Minibinder design against a ribosomal-protein-alanine N-acetyltransferase

The target is the ribosomal-protein-alanine N-acetyltransferase from Candidatus Bathyarchaeota archaeon; the chain used may be a single domain of it.

Target sequence: MCPVQFEVKVRAFSSGDLDGICEIERLSFPDPWSKLEFQMVRRLPNVVFLVAELEGSPVGYVVAERRHSFLRRGSSGRILNLAVHPNFRRMGIGSRLLREATAMLNVEEVWLEVRKSNHAAVNFYLKSGFKPVNLAPRYYGDEDAVRMVKRPLTFPPQQGD

Starting minibinder: MTENVKSYLIGEIRDVREELRELEASDDPDKEAIRAYLQAEHERYYRALYFLYGDEGIEELEQ

In silico complex, binder last:
């Protein structure tokens, strides 16, 4: 066994990651994305798809998109999927994936939806600086979503007050 | 739970359609260029929805 601590590397998705990512997806969610859905979403414009790798194998991933609105003069992003292999959770991998994807999106605000009942994920996003905004009724068909937003470039006032 | 890809694509298409409606009501001097961009985006998401889910996906979108 290697005496060195495990070093997780975050990098762009490549086609060789697909089987490992689909395995993590199946282990993580009751309604997993299919292989075809991953392949199609990857090809959409403005998608950020990052993989956390340990010794050549995927242990986590994030899929996000950047949106630009010409009429609103703003830019926003959305986290479409984020998962870490069950055996590698609570090692900061999810937080790192989220931070790096958010940085690459380079937008004024980032949005996501999460199952209302998924308290672990809701708490994870709260600790990551996301705030709940509203509920999306029956977003998942059988359950409401909590809609959350984070504004990574927001700063406190510089001059007192 | 992951974002449902079908719902994601439908939402994107509906957002682009709303932006097109807002554009048509505006007096933006770049209206024609913005319209072309939004129509291209609409086509990309629409084709993806159809490729993945076929007529069922389109029927859900148009509800």
């Amino acid at each position: 066994m290697c005496p060195v601590q495990f070093e997780v590397k975050v990098r762009a998705f490549s086609s060789g990651d697909l089987d490992g990512i689909c395995e993590i997806e199946r282990l993580s969610f009751p309604d997993p994305w299919s292989k075809l859905e991953f392949q199609m979403v990857r090809r959409l414009p403005n998608v950020v798809f990052l993989v956390a790798e340990l010794e050549g194998s995927p242990v986590g991933y994030v899929v996000a998109e950047r949106r630009h609105s010409f009429l609103r003069r703003g830019s926003s992003g959305r986290i479409l999927n984020l998962a870490v292999h069950p055996n590698f959770r609570r090692m900061g991998i999810g937080s790192r994936l989220l931070r790096e994807a958010t940085a690459m999106l380079n937008v004024e605000e980032v949005w996501l939806e999460v199952r209302k009942s998924n308290h672990a994920a809701v708490n994870f996003y709260l600790k990551s600086g996301f705030k709940p905004v509203n509920l999306a009724p029956r977003y998942y068909g059988d359950e409401d979503a909590v809609r959350m937003v984070k504004r990574p470039l927001t700063f406190p006032p510089q001059q007192g007050d | 739970m992951t974002e449902n890809v079908k719902s994601y694509l439908i939402g994107e298409i509906r957002d682009v359609r709303e932006e097109l409606r807002e554009l048509e009501a505006s007096d933006d001097p770049d209206k024609e260029a913005i319209r072309a961009y939004l129509q291209a985006e609409h086509e990309r998401y629409y084709r993806a929805l159809y490729f993945l889910y076929g007529d069922e996906g389109i029927e859900e979108l148009e509800q």

Nothing here was measured in a laboratory: the structures, and every effect on binding, are a model's predictions.

Trial 1. Proline took the place of Tyr8 in the binder's first helix, and lysine the place of Asp28 in the loop between the helices. Tyr8 had lain against target Leu44, Glu65 and Leu80, with a hydrogen bond to Glu65, while Asp28 only grazed target Leu71. The pair is predicted to weaken binding greatly, so the starting design remained the template. The model could not place this variant with confidence, which leaves no new contacts to read. Proline fits poorly inside a helix, and that may be part of the trouble, though the two replacements were not separated.

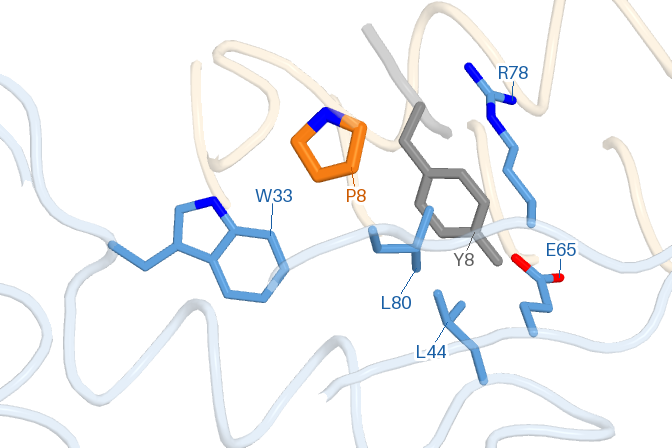
Proline in place of Tyr8, with the old side chain gray, the new one orange, and target residues Trp33, Leu44, Glu65, Arg78 and Leu80 blue. These views use one predicted model apiece and draw its polar contacts as dashes; the text goes by what most predictions agree on, which may be fewer bonds.

Trial 2. Here valine replaced Leu23, near the end of helix 1, and arginine replaced Leu52 in helix 2. Leu23 had rested on target Leu71; Leu52 had sat among target Leu36, Glu37 and Met40. Predicted affinity is far lower, and the template did not change. Again the model gave no trustworthy placement. A likely contributor is the charge that arginine brings to a spot lined by the nonpolar side chains of Leu36 and Met40, but the valine was not tested alone.

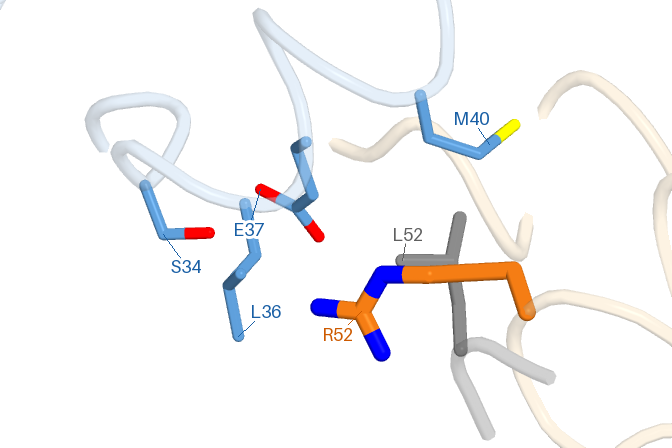
Arginine in place of Leu52, with target residues Ser34, Leu36, Glu37 and Met40.

Trial 3. Serine was substituted for Thr2 in the N-terminal loop, and aspartate for Glu12 in helix 1. Thr2 had touched target Asn81. Glu12 had formed salt bridges with target Arg67 and Arg78, while lying close to the like-charged Glu65. Together the replacements are predicted to strengthen binding, and both were carried into the template. The contacts do not readily explain the gain: Ser2 only skimmed Asp31 and Tyr140, and Asp12 stayed near Glu65 without the salt bridges. Elsewhere, the binder's Tyr8 gave up Glu65 for Trp33, Arg78 and a hydrogen bond to the backbone of Leu80. Which replacement helped is unknown.

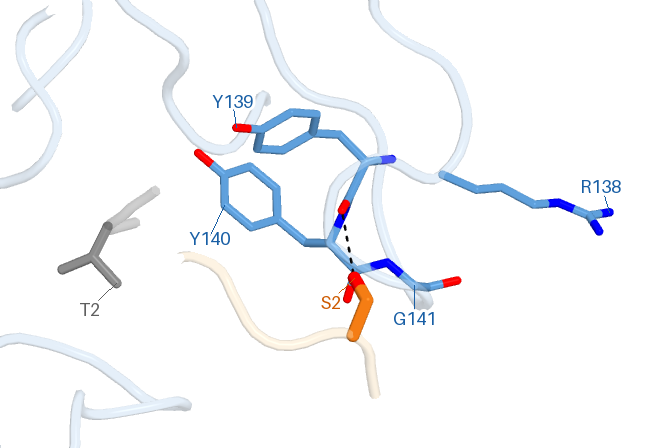
Serine in place of Thr2, the old binder laid onto the new pose, with target residues Arg138, Tyr139, Tyr140 and Gly141.

Trial 4. Tyrosine replaced Val16, a helix 1 residue that scarcely met target Arg67, and tryptophan replaced Leu52, still seated among target Leu36, Glu37 and Met40. The combination is predicted to be very harmful, and the template was kept. Tyr16 found no lasting partner on the target, and Trp52 held only Met40. The neighboring Phe51 also lost Leu36 and Met40. Tryptophan may simply be too large for the space leucine had filled.

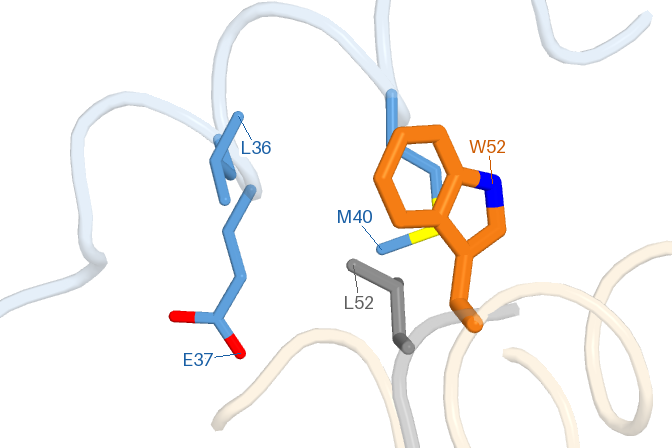
Tryptophan in place of Leu52, with target residues Leu36, Glu37 and Met40.

Trial 5. Two adjacent helix 2 residues were changed: methionine in place of Phe51, which had lain on target Leu36 and Met40, and valine in place of Leu52, which had covered those two and Glu37. Binding is predicted to weaken, so neither replacement was kept. Met51 made no stable contact, while Val52 retained Leu36 and Met40 but not Glu37. One reading is that valine, though nonpolar, is too short to fill leucine's place; the loss of the Phe51 ring could matter as much.

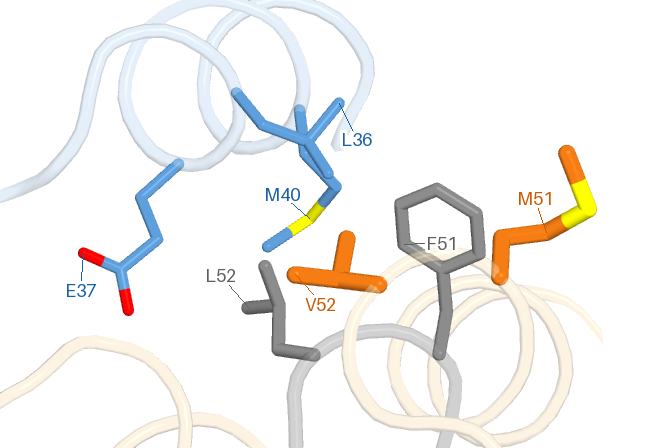
Valine in place of Leu52 and methionine in place of Phe51, with target residues Leu36, Glu37 and Met40.

Trial 6. Glutamate replaced Val5, at the start of helix 1, and serine replaced Ala48, in the middle of helix 2. Val5 had nestled against target Trp33, Glu37 and Val41; Ala48 had lightly brushed Met40 and Leu44. The pair is predicted to weaken binding severely, and the template stood. No reliable pose emerged. Glutamate would put a negative charge beside the target's own Glu37, a plausible source of harm, although the serine's share cannot be told.

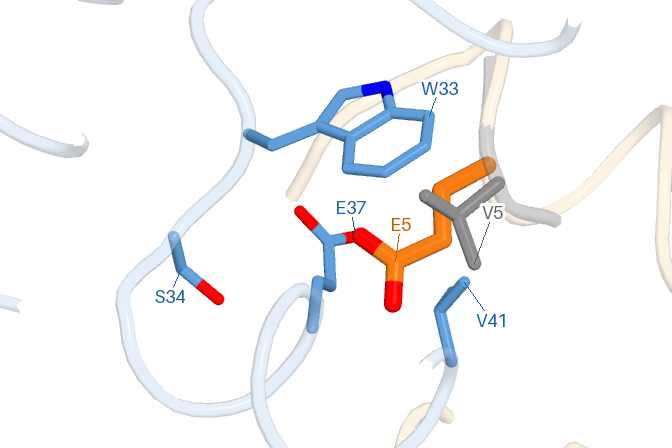
Glutamate in place of Val5, the variant laid onto the earlier design's pose, with target residues Trp33, Ser34, Glu37 and Val41.

Trial 7. Glutamine was put in place of Glu19 in helix 1, and glutamate in place of Leu52. Glu19 had formed a salt bridge with target Arg67 and a hydrogen bond to the backbone of Phe70; Leu52 had kept its place against Leu36, Glu37 and Met40. Predicted affinity is much lower, and the template was retained. Gln19 still reached the backbone, at His68 and Phe70, but its neutral side chain could not replace the salt bridge. Glu52 kept only Met40. Its charge, close to target Glu37 and among nonpolar neighbors, probably did harm, though the two effects remain entangled.

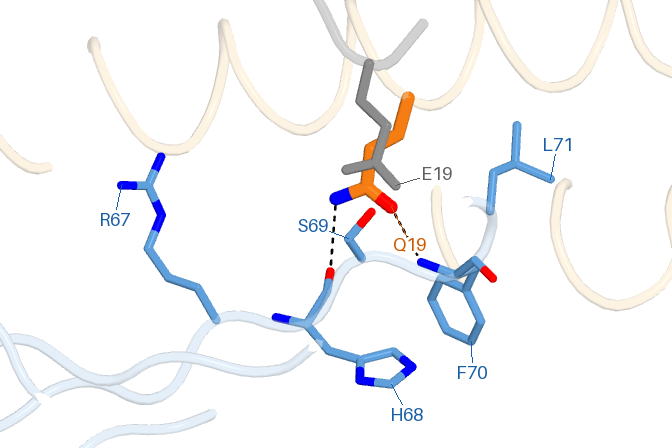
Glutamine in place of Glu19, with target residues Arg67, His68, Ser69, Phe70 and Leu71.

Trial 8. A single replacement, isoleucine for Met1, was made at the very start of the binder, where methionine had touched target Asp31. It is predicted to be harmless, with binding about the same, and Met1 stayed in the template. Ile1 moved onto Ile79, Leu112, Val114 and Tyr125, and its backbone paired with that of Leu82. Meanwhile the binder's Tyr8 lost Trp33, Arg78 and Leu80. The new nonpolar contacts may have been offset by those losses.

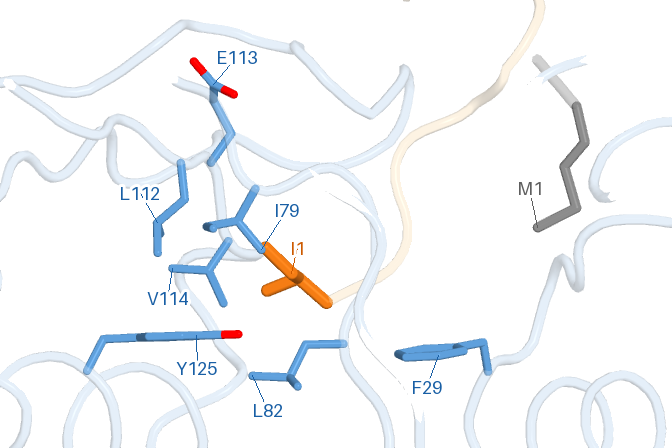
Isoleucine in place of Met1, the old binder laid onto the new pose, with target residues Phe29, Ile79, Leu82, Leu112, Glu113, Val114 and Tyr125.

Trial 9. Methionine again replaced Phe51, this time with threonine in place of Leu52. The old side chains had shared target Leu36 and Met40, with Leu52 also on Glu37. The pair is predicted to weaken binding, and the template was unchanged. Met51 had no steady contact, and Thr52 held only Leu36. Threonine is smaller and more polar than leucine, which would suit this nonpolar patch less well, but the Phe51 change clouds the comparison.

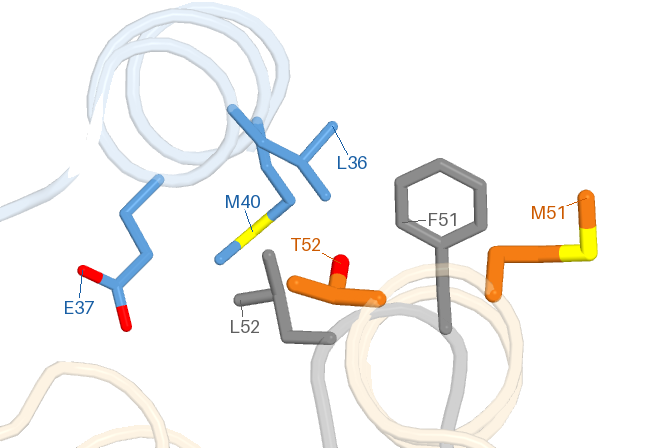
Threonine in place of Leu52 and methionine in place of Phe51, with target residues Leu36, Glu37 and Met40.

Trial 10. Proline replaced Tyr8, and tyrosine replaced Ala48. Tyr8 now lay on target Trp33, Arg78 and Leu80, with a hydrogen bond to the backbone of Leu80; Ala48 barely met Met40 and Leu44. The outcome is predicted to be very harmful, so the template was not altered. Pro8 kept only Leu80, whereas Tyr48 made fuller contact with Met40 and Leu44. More contact at position 48 therefore did not bring stronger predicted binding. Proline's poor fit in a helix and tyrosine's bulk are both possible causes.

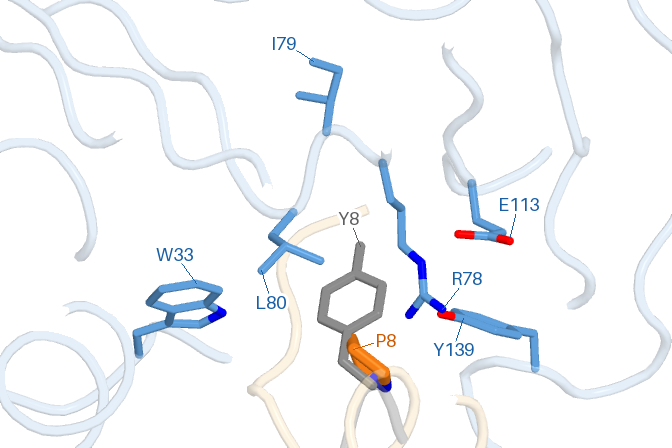
Proline in place of Tyr8, with target residues Trp33, Arg78, Ile79, Leu80, Glu113 and Tyr139.

Trial 11. Both replacements fell in helix 2: isoleucine for Leu38, which slightly touched target Phe70, and leucine for Ala48, beside Met40 and Leu44. Binding is predicted to weaken greatly, and the template was left alone. Ile38 lost its slight contact, while Leu48 settled more fully on Met40 and Leu44. The larger side chain may have crowded the helix against the target, but the contacts alone do not show it.

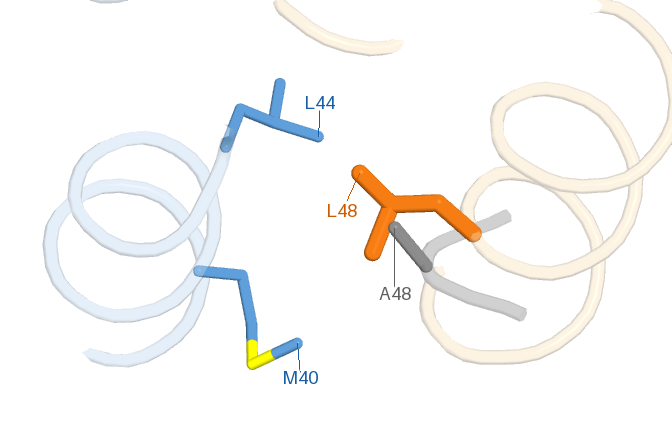
Leucine in place of Ala48, with target residues Met40 and Leu44.

Trial 12. Tryptophan was tried alone in place of Met1, which had rested on target Asp31. Predicted affinity is lower, and methionine was kept. Trp1 merely grazed Tyr140, and the binder's Tyr8 shifted from Trp33 toward Leu44 and Glu65. Tryptophan is probably too bulky to settle here.

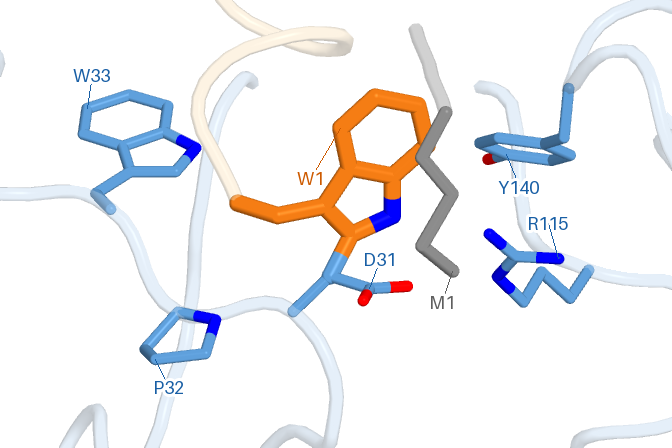
Tryptophan in place of Met1, the old binder laid onto the new pose, with target residues Asp31, Pro32, Trp33, Arg115 and Tyr140.

Trial 13. Methionine replaced Leu9 in helix 1, and leucine replaced Ile34 in helix 2. Leu9 had lain on target Leu44, and Ile34 on Phe70. The pair is predicted to be harmful, and neither was adopted. Both new side chains kept the same partners, so the contacts do not account for the loss.

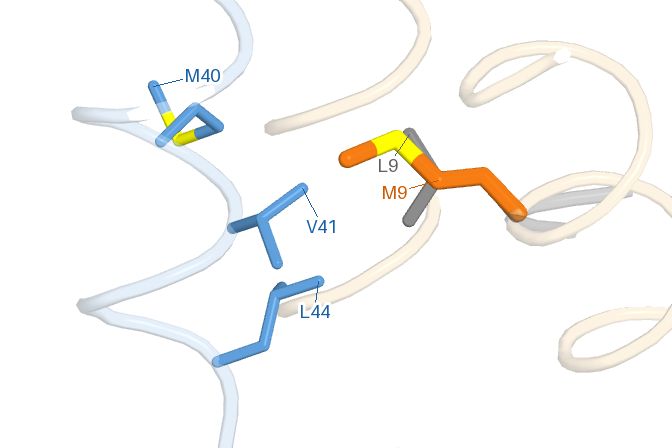
Methionine in place of Leu9, with target residues Met40, Val41 and Leu44.

Trial 14. Histidine replaced Asp28 in the loop between the helices, and isoleucine replaced Arg44 in helix 2. Asp28 had hardly touched target Leu71; Arg44 had lain on Pro45. The pair is predicted to strengthen binding, and both joined the template. His28 now rested properly on Leu71, and Ile44 stayed on Pro45, where a nonpolar side chain is a natural match. Binder residues Glu19 and Glu41 lost their salt bridges with Arg67, though Glu19 gained a hydrogen bond to Ser69. The credit cannot be divided.

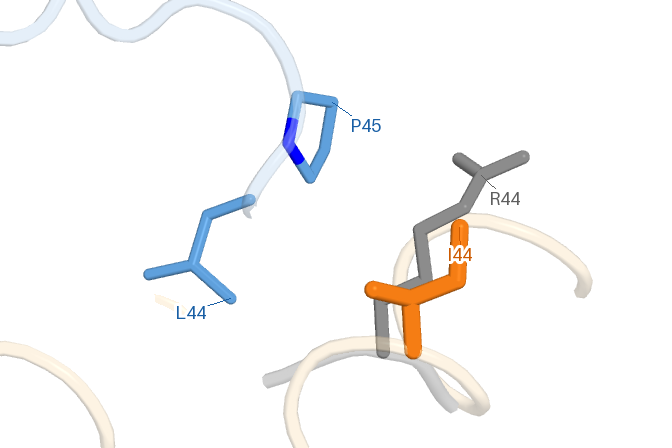
Isoleucine in place of Arg44, with target residues Leu44 and Pro45.

Trial 15. Arginine replaced Glu19, and isoleucine replaced Leu52. Glu19 had held target Ser69 and the backbone of Phe70 by hydrogen bonds; Leu52 still covered Leu36, Glu37 and Met40. Predicted affinity is lower, and the template was unchanged. Arg19 ended up near the like-charged Arg72, a probable drawback, while Ile52 kept Leu36 and Met40 but lost Glu37. The two changes were not tested apart.

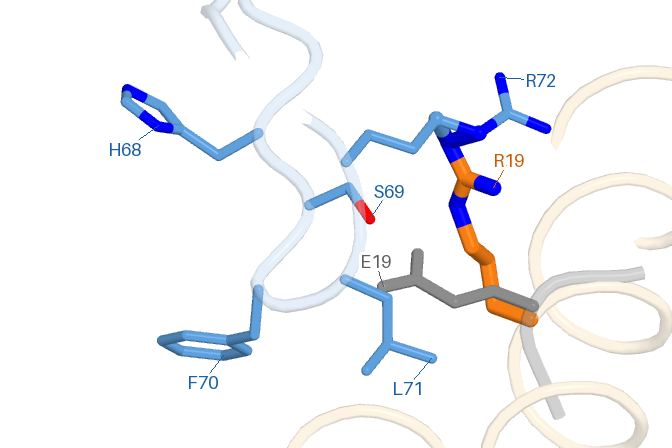
Arginine in place of Glu19, with target residues His68, Ser69, Phe70, Leu71 and Arg72.

Trial 16. Valine alone replaced Tyr8, which had touched target Trp33, Arg78 and Leu80 and hydrogen-bonded to the backbone of Leu80. It is predicted to be helpful, and valine entered the template. Val8 kept only Leu80, a nonpolar match for its small side chain. At the same time Met1 moved from Phe29 onto Ile79 and Tyr125, and its backbone paired with that of Leu82. Those gains may outweigh what the tyrosine had provided.

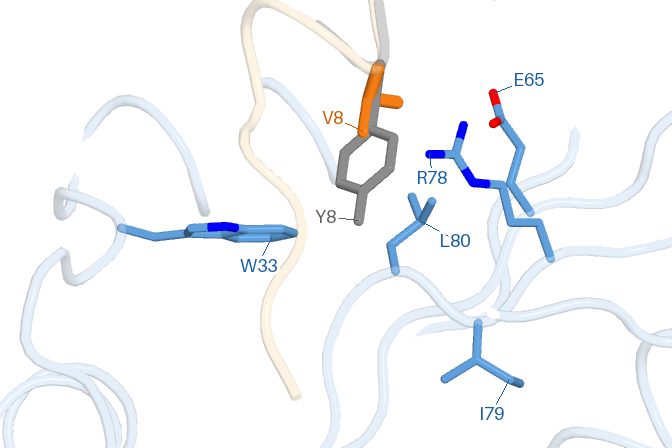
Valine in place of Tyr8, with target residues Trp33, Glu65, Arg78, Ile79 and Leu80.

Trial 17. Glycine replaced Ala48, and valine replaced Tyr53 near the end of helix 2. Ala48 had rested on target Met40; Tyr53 had lain on Glu37 and hydrogen-bonded to it. The pair is predicted to weaken binding greatly, and the template was kept. Gly48 barely reached Met40, and Val53 made no steady contact. Valine's side chain cannot form the hydrogen bond that tyrosine made, a likely part of the loss. Several contacts of the N-terminal loop also disappeared.

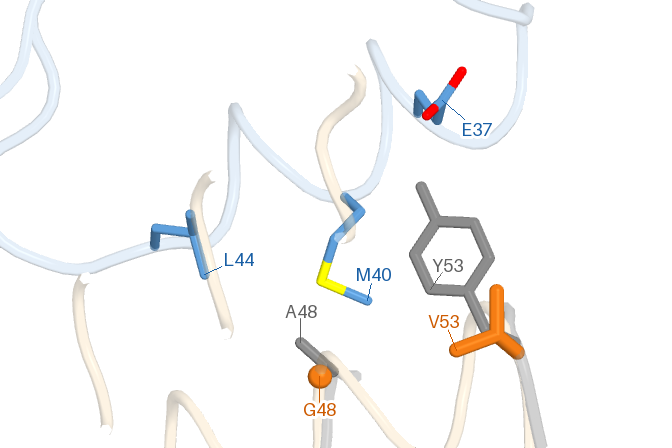
Glycine in place of Ala48 and valine in place of Tyr53, with target residues Glu37, Met40 and Leu44.

The best design was therefore the one from trial 16, carrying Ser2, Val8, Asp12, His28 and Ile44. It is predicted to bind much more strongly than the starting design.

Final design: MSENVKSVLIGDIRDVREELRELEASDHPDKEAIRAYLQAEHEIYYRALYFLYGDEGIEELEQ

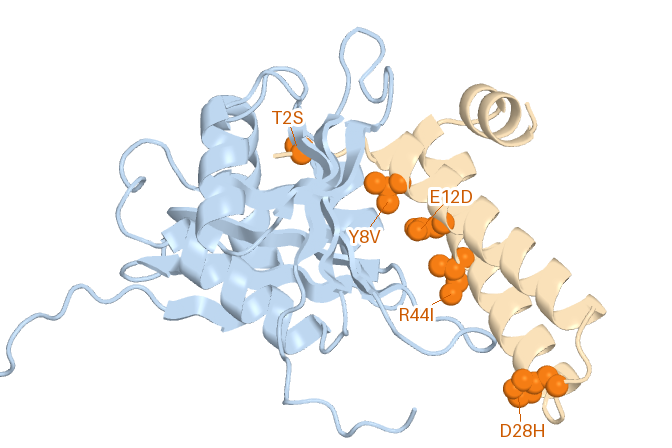
The whole final complex, with the target pale blue, the binder pale orange, and the side chains that differ from the start shown as orange spheres.

Taken together, the predictions favor a nonpolar core in helix 2 facing target Leu36 and Met40. Leucine at position 52 is the best supported choice: arginine, glutamate, tryptophan, valine, threonine and isoleucine all accompanied weaker predicted binding, most severely for the charged residues and tryptophan, although each came with a second change. Phe51 appears worth keeping beside it, but it was never tested alone. Alanine suits position 48; serine, tyrosine, leucine and glycine all appeared in pairs with much weaker predicted binding, even when they added contact. Tyr53, with its hydrogen bond to target Glu37, also looks valuable.

In helix 1, the predictions favor a small nonpolar residue at position 8, against target Leu80, and advise against proline there. Valine at position 5 suits the surface formed by target Trp33, Glu37 and Val41, where another negative charge is a risk. Near the target loop from His68 to Arg72, an acidic residue at position 19 looks better than glutamine or arginine, with the caution that both were tried alongside changes to Leu52. At position 1, methionine and isoleucine are predicted to be about equal, and tryptophan is best avoided.

Histidine at position 28, against target Leu71, and isoleucine at position 44, against target Pro45, are favored as a pair, as are Ser2 and Asp12. Their separate contributions remain open. The broader lesson the predictions favor is to match nonpolar surface with side chains of the right size, to keep like charges apart, and not to assume that more contact will raise predicted affinity.